Client: The target is ribosomal RNA-processing protein 8 from Platyhelminthes, possibly a single domain of it.

Target sequence: MFKLMANYKVADLGCGDGRLSQLLPSNYEVYSFDLVSVNEHVIACDMAHTPLKNSEVDIAVFCLSLMGTNCSEFLYEANRILKSGGVLIIVDVTSRFDGKFNDFLKKLKRYGFAKQFSEITSDTYFVRALLRKASSCSSELVHSLPKLNLKPCSYKKR

Starting minibinder: GYEELIEEIKKVFKLLKKLAKEAKKSPAKRADILRRTEGLYDYSNGYMRMYLADVENGEEDEVEDVELVEEFLVDLDKAVAKIKKSLQ

Predicted structure:
Amino acid sequence: MFKLMANYKVADLGCGDGRLSQLLPSNYEVYSFDLVSVNEHVIACDMAHTPLKNSEVDIAVFCLSLMGTNCSEFLYEANRILKSGGVLIIVDVTSRFDGKFNDFLKKLKRYGFAKQFSEITSDTYFVRALLRKASSCSSELVHSLPKLNLKPCSYKKR
Amino acid sequence: GYEELIEEIKKVFKLLKKLAKEAKKSPAKRADILRRTEGLYDYSNGYMRMYLADVENGEEDEVEDVELVEEFLVDLDKAVAKIKKSLQ
Repeated sequence: MFKLMANYKVADLGCGDGRLSQLLPSNYEVYSFDLVSVNEHVIACDMAHTPLKNSEVDIAVFCLSLMGTNCSEFLYEANRILKSGGVLIIVDVTSRFDGKFNDFLKKLKRYGFAKQFSEITSDTYFVRALLRKASSCSSELVHSLPKLNLKPCSYKKR
Repeated sequence: GYEELIEEIKKVFKLLKKLAKEAKKSPAKRADILRRTEGLYDYSNGYMRMYLADVENGEEDEVEDVELVEEFLVDLDKAVAKIKKSLQ
């Protein structure tokens, strides 16, 4: 009855086979979304249009899942489903940002996200960022949001 | 920078003027206009406060921008209050 810890709700956006859900402690309620459901733990949906309610999750994660021309809509949806003060986590391949990861993160202010930290991993292969939802997006300004175009993955074996 | 800030301010006030006109013309749409006005307020207030925080932390170096942002925030509050009053 005196519960010390609230369950954290996590949206794993573009989760693949849902490994994050398997790695997190049981006090995390993980909604694993991908365009294709490869197992019973993955909810098939367009990550621009999840079945989650406004402000439903504490954490939204894009791990190796910010795809091409649809990335702007993914960030808009992430803002919608996050609680105020909720956390956005981005992990992706460094080369996709063409040396402009900080510029990409600055654009996320327009999507309602304030950066708390960012880094390039020691092997320089991945970028990581943690941001907080500081405001909602405005439906009046959706058409003027900056484009979040990323390079196709250059990791393809040489 | 300063140009992006000015452009953002212009966009927001253009939309506030549009919402004010809708509020006078379309009383049957009060709930929709209110929701859109509050969404625009929340975005605009949050964006500008993020900008101020970046200036304070040394991540933006345009000190003159602080005064412009503070004036905007006052004007934003006034414009939103006027729209909400029109919706009563």

Consultant: All structures and binding changes here are a computational model's predictions, not observations.

Client: What happens with V12I and Y43K together?

Consultant: Predicted binding is much weaker, and no reliable pose emerges. The binder's Tyr43, in helix 2, hydrogen-bonds to the target's Arg110 and rests against it, Ser138 and Leu141. Lysine would remove the ring and bring positive charge near that arginine. That may explain the result, though Val12 in helix 1, which grazes the target's Leu141, changes too.

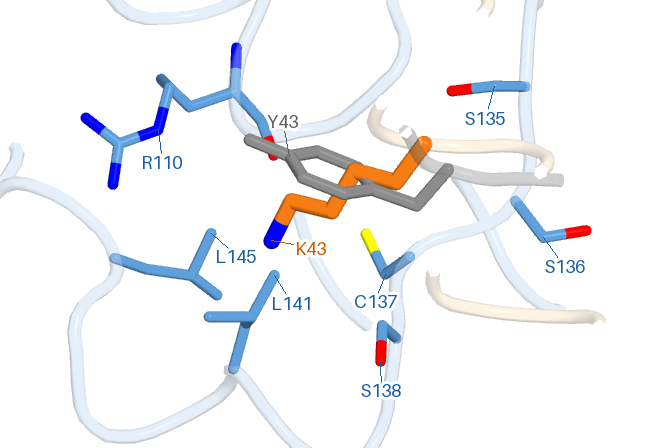
Y43K overlaid on the starting pose near Arg110, Ser138 and Leu141, with the old side chain gray, the new one orange and target residues blue. Each close-up shows one of several predicted models, with close polar atoms joined by dashes; the description keeps to bonds found in a majority of the models.

Client: And D42S?

Consultant: It scores below the starting design. Asp42 in helix 2 lies against the target's Ser135 and hydrogen-bonds to Ser136, including its backbone. The shorter, neutral serine only brushes both, so the lost hydrogen bonds are the likely cost.

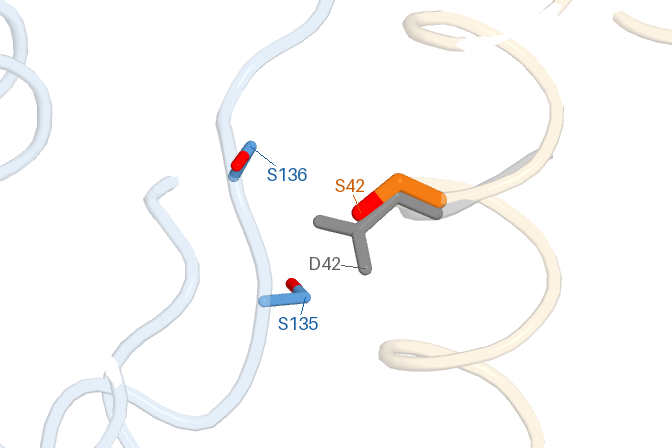
D42S beside the target's Ser135 and Ser136.

Client: What does I83L do?

Consultant: It is predicted to stabilize the complex, and this variant becomes the current lead. Neither residue at this helix 3 position keeps contact with the target, so the effect is presumably indirect. Elsewhere, the binder's Glu4 gains a salt bridge to the target's Arg110 and Glu8 a hydrogen bond to Ser144, while an unfavorable approach of the binder's Lys11 to Arg110 disappears. Some packing by the binder's Leu40 and Tyr43 is lost.

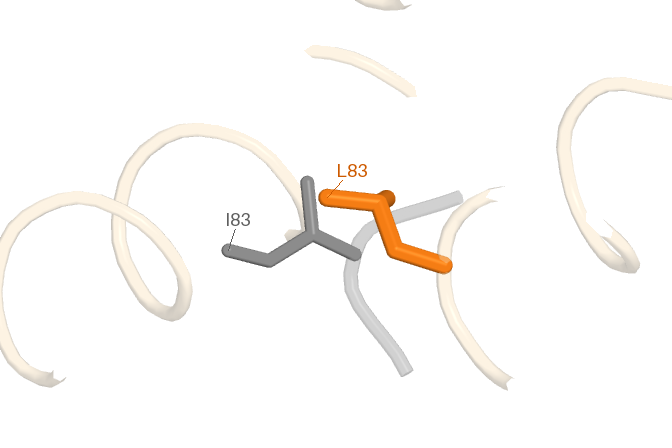
I83L, with no target residue near enough to show.

Client: With Leu83 in place, how does E60V fare?

Consultant: The change is computed to be unfavorable. Glu60, in a binder loop, just reaches the target's Lys109, whereas valine makes no lasting contact. Even a marginal acid may help near that positive charge.

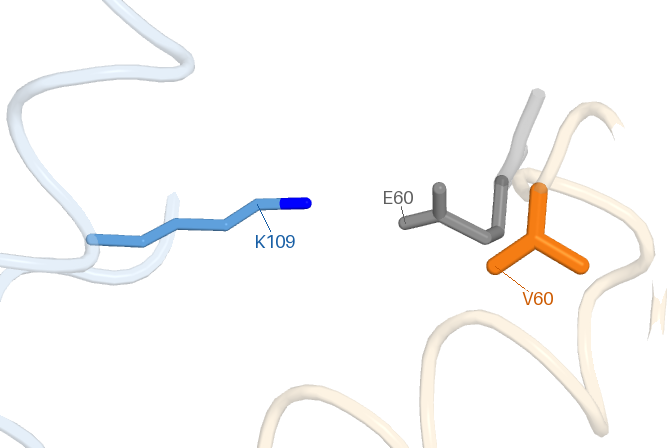
E60V near the target's Lys109.

Client: What about E8D with G46N?

Consultant: The pair scores far below the current lead. In helix 1, Asp8 keeps the salt bridge to the target's Arg110 but loses glutamate's packing there and its hydrogen bond to Ser144. In helix 2, where glycine made only slight contact, Asn46 meets the target's Ser135 and bonds to the Ala134 backbone. The binder also loses the Glu4 salt bridge and one Asp42 hydrogen bond. This trial cannot divide the cost between the changes.

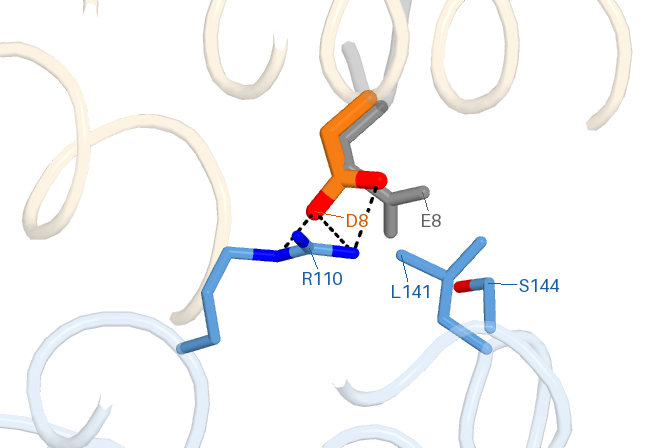
E8D among the target's Arg110, Leu141 and Ser144.

Client: How about L15W and M50D?

Consultant: They are predicted to destabilize the complex greatly, leaving no dependable pose. Leu15 in helix 1 touches the target's Leu141, and Met50 in helix 2 spreads across Lys109, Gly112, Ala114 and Ala134. Tryptophan may be too bulky, or aspartate too short and charged for that largely nonpolar patch, or both.

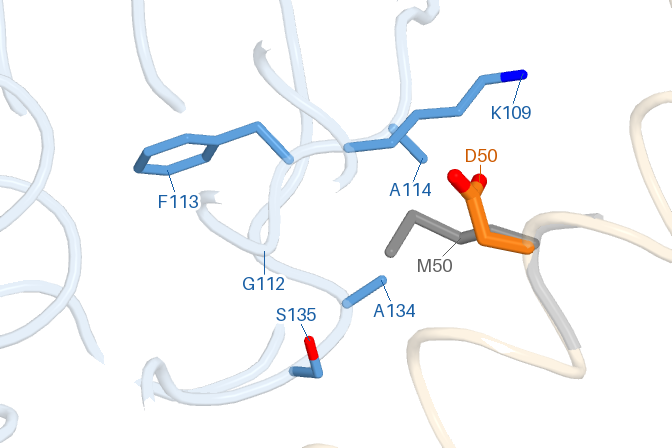
M50D overlaid on the lead's pose near the target's Lys109, Gly112, Ala114 and Ala134.

Client: And E70K?

Consultant: It scores about level with the current lead and is not kept. This helix 3 position has no regular target contact with either residue, which probably explains why a charge reversal matters so little.

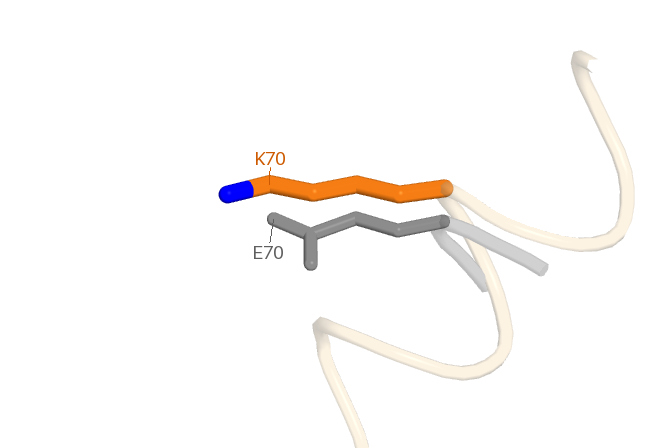
E70K, with no target residue close enough to draw.

Client: What comes of V12G?

Consultant: Predicted binding is weaker. Glycine gives up valine's light touch on the target's Leu141, and the interface shifts. The binder's Leu16, Leu40 and Tyr47 gain packing, but Glu4 leaves the target's Arg110 and Glu8 stops packing against it. Those losses may outweigh the gains.

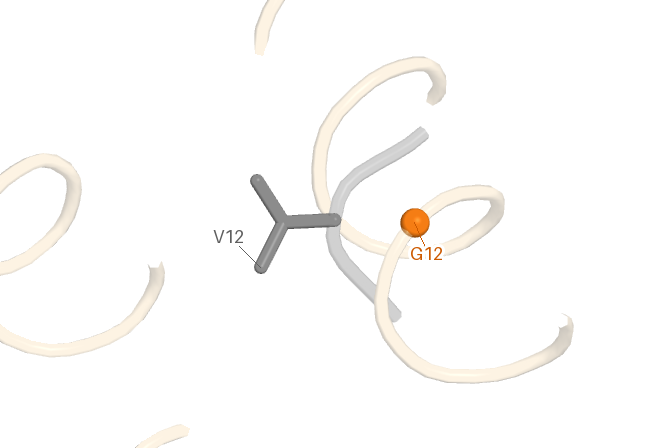
V12G, with the old binder overlaid on the new pose and no target residue in range.

Client: What does E8D do alone?

Consultant: It scores below the current lead. The salt bridge to the target's Arg110 survives, but the packing against it and the hydrogen bond to Ser144 go, as does the binder's Glu4 packing on Arg110. Aspartate has the same charge with one less carbon, so reach appears to matter. The drop is smaller than when G46N accompanied it.

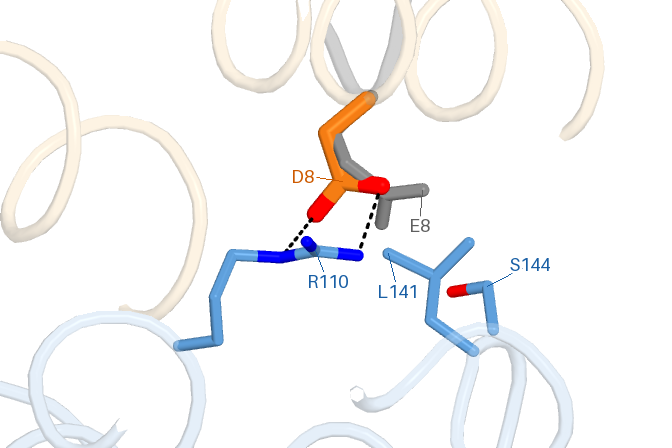
E8D beside the target's Arg110, Leu141 and Ser144.

Client: How does R36H turn out?

Consultant: It is computed to be highly unfavorable, with no trustworthy placement of the binder. Arg36 in helix 2 forms a salt bridge with the target's Glu140. Histidine is shorter and mostly neutral, so it probably cannot replace that pairing.

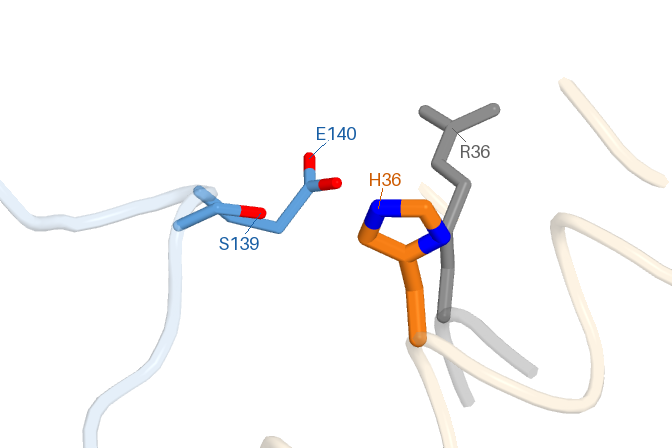
R36H overlaid on the lead's pose near the target's Ser139 and Glu140.

Client: What if E4Q accompanies E8D?

Consultant: Predicted binding is weaker than for the current lead. Gln4 in helix 1 still lies against the target's Arg110 but, being neutral, forms no salt bridge. Asp8 again keeps only its salt bridge. The binder's Tyr47 gains a hydrogen bond to Arg110 as Tyr43 loses one. Since E8D alone was already unfavorable, E4Q's share is unclear.

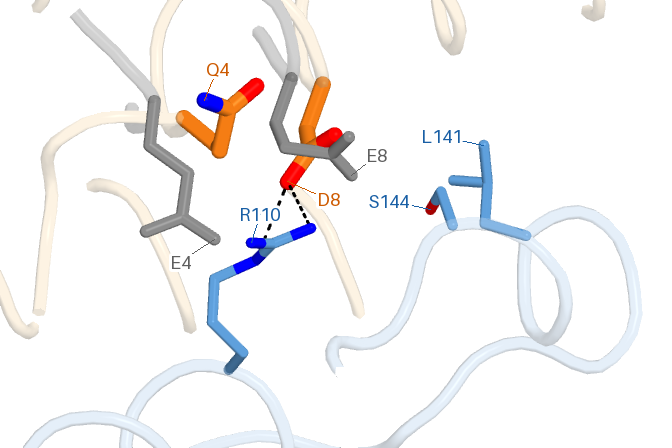
E8D and E4Q near the target's Arg110, Leu141 and Ser144.

Client: And L40Q with D61N?

Consultant: That variant scores well below the current lead, by a large margin. Leu40 in helix 2 packs against the target's Glu140; glutamine trades this for a hydrogen bond to Ser138. Neutralizing Asp61, in a binder loop, removes a salt bridge to the target's Lys106. The binder's Tyr43 also slips off Leu141. Any of these losses could contribute.

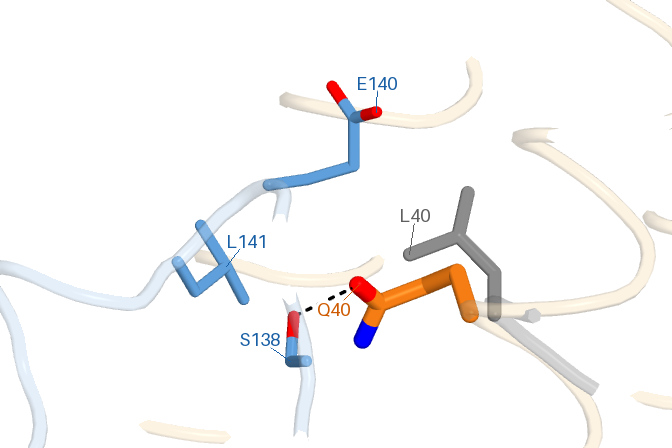
L40Q among the target's Ser138, Glu140 and Leu141.

Client: What about K11Y and Y47H?

Consultant: Together they are predicted to destabilize the complex severely, and the pose becomes uncertain. Lys11 in helix 1 lies against the target's Leu141, and Tyr47 in helix 2 against Arg110. A rigid ring at 11 might crowd the interface, while histidine offers arginine a smaller face than tyrosine does. Neither change is isolated.

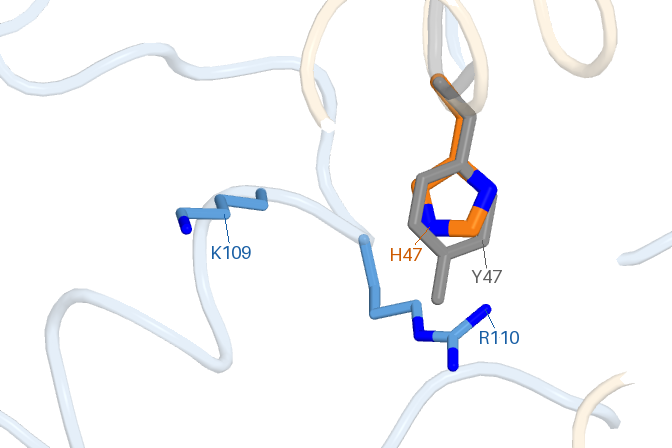
Y47H beside the target's Lys109 and Arg110.

Client: How do E8N and R36Q fare?

Consultant: Predicted binding is far weaker, without a credible pose. Neutral amides replace the binder's charged partners for the target's Arg110 and Glu140. Losing both salt bridges is a plausible cause, consistent with the single changes at these positions.

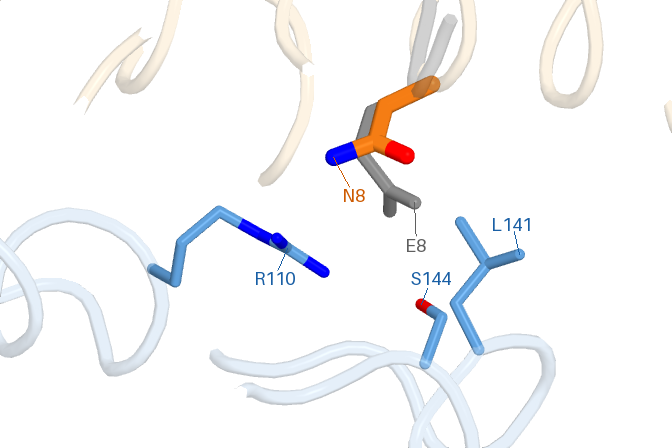
E8N overlaid on the lead's pose near the target's Arg110, Leu141 and Ser144.

Client: And L40N with Y43E?

Consultant: The combination is computed to be very unfavorable, and the binder finds no convincing position. Leu40 had packed against the target's Glu140, while Tyr43 bonded to Arg110 and covered Ser138 and Leu141. Glutamate could in principle pair with arginine, but these smaller polar side chains probably cannot replace the packing surface.

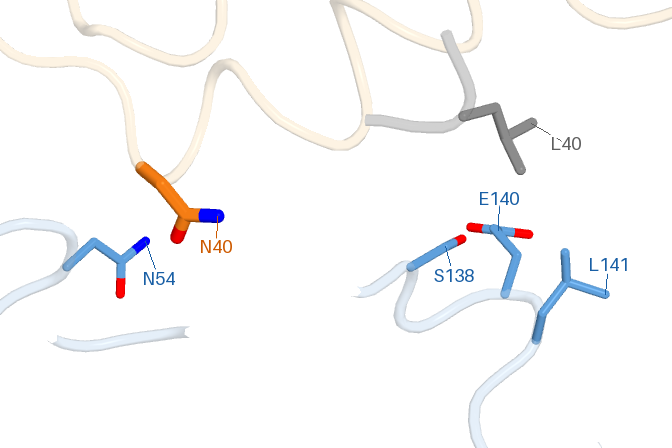
L40N overlaid on the lead's pose near the target's Ser138, Glu140 and Leu141.

Client: What does D42G do?

Consultant: It scores far below the current lead, with no reliable pose. Glycine has no side chain to hydrogen-bond with the target's Ser136, and it may also loosen helix 2. Together with D42S, this suggests aspartate is useful here.

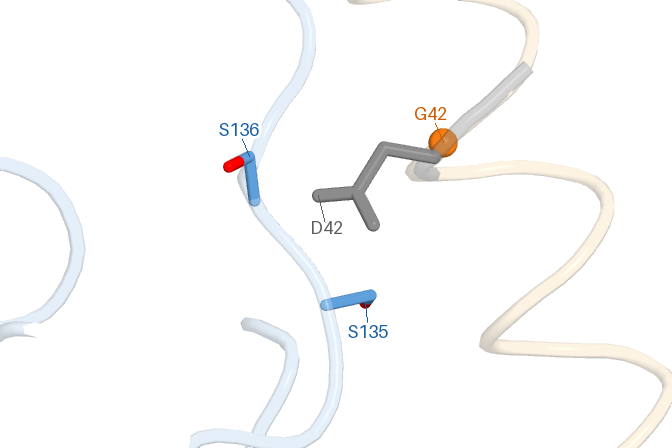
D42G beside the target's Ser135 and Ser136.

Client: What happens with V12G and G46N together?

Consultant: Predicted binding is much stronger, and this variant becomes the current lead. Gly12 has no steady target contact, while Asn46 packs against the target's Ser135. Helix 1 engages differently: the binder's Leu5 meets Arg110, Ile9 meets Leu141, and Glu8 hydrogen-bonds to His143. Glu4 leaves Arg110, and Glu8 no longer packs there.

V12G was unfavorable alone, and G46N was unfavorable alongside E8D, so the gain seems to depend on the combination. Perhaps removing valine lets helix 1 resettle while asparagine supports helix 2.

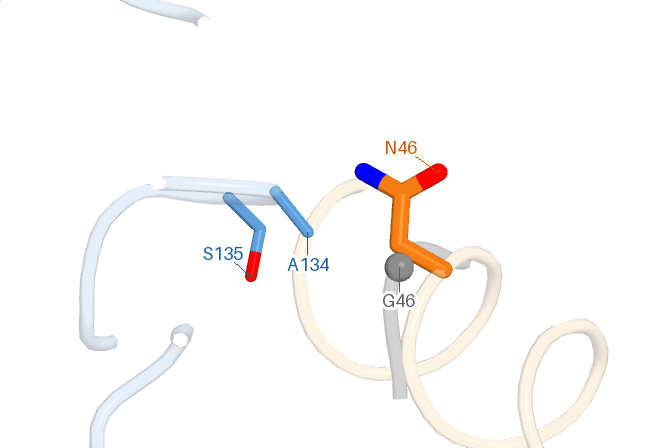
G46N beside the target's Ala134 and Ser135.

Client: On that background, what about Y43K?

Consultant: It is predicted to destabilize the complex sharply, leaving the pose unresolved. The binder's Tyr43 hydrogen-bonds to the target's Arg110, backbone included, and packs against it, Ser138 and Leu141. This time the change stands alone, supporting the idea that a flexible, positive side chain cannot replace the ring and hydroxyl.

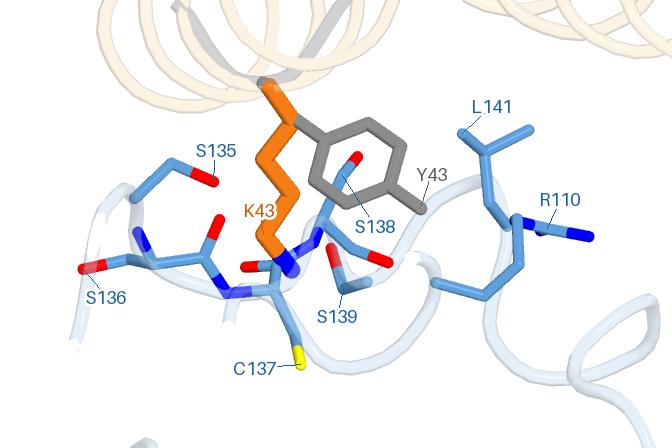
Y43K overlaid on the lead's pose near the target's Arg110, Ser138 and Leu141.

Client: Which design comes out best overall?

Consultant: The one carrying I83L, V12G and G46N. It scores far above the start, with a confidently predicted interface.

Final sequence: GYEELIEEIKKGFKLLKKLAKEAKKSPAKRADILRRTEGLYDYSNNYMRMYLADVENGEEDEVEDVELVEEFLVDLDKAVAKLKKSLQ

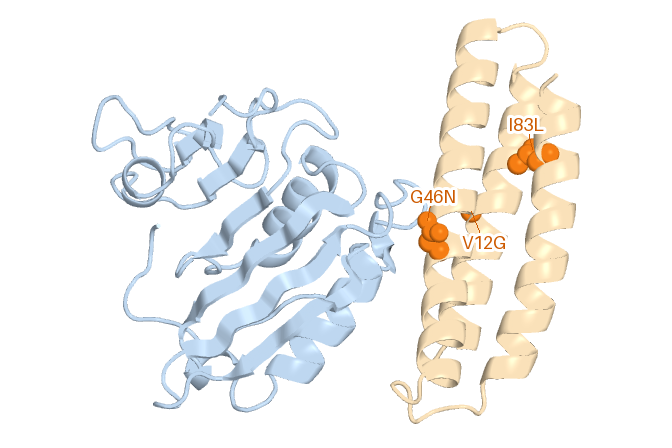
The final complex, with the target pale blue, the binder pale orange and the changed side chains as orange spheres.

Client: So what does this target want from a binder?

Consultant: The predictions favor two helices covering the target's Lys109, Arg110 and the stretch from Ala134 to Ser144. Single changes give the clearest support for tyrosine at binder position 43, against Arg110 and Leu141, and arginine at 36, paired with Glu140. They also favor glutamate's reach at 8 and aspartate at 42, although Asp42's contacts with Ser136 are not evident in the final pose.

On less direct evidence, the predictions favor nonpolar side chains around those anchors: the binder's Leu5, Ile9, Leu16, Leu40 and Met50. Its Tyr47 lies against the target's Lys109 and Arg110, and its Asp54 pairs with Lys109. Gly12 and Asn46 are favored as a pair, with Leu83 helping from outside the interface.

They argue against lysine at 43, histidine at 36, shortening the acids at 8 or 42, and valine in place of Glu60. Polar replacements at 40 and 50 also look risky, though they appeared only alongside other changes.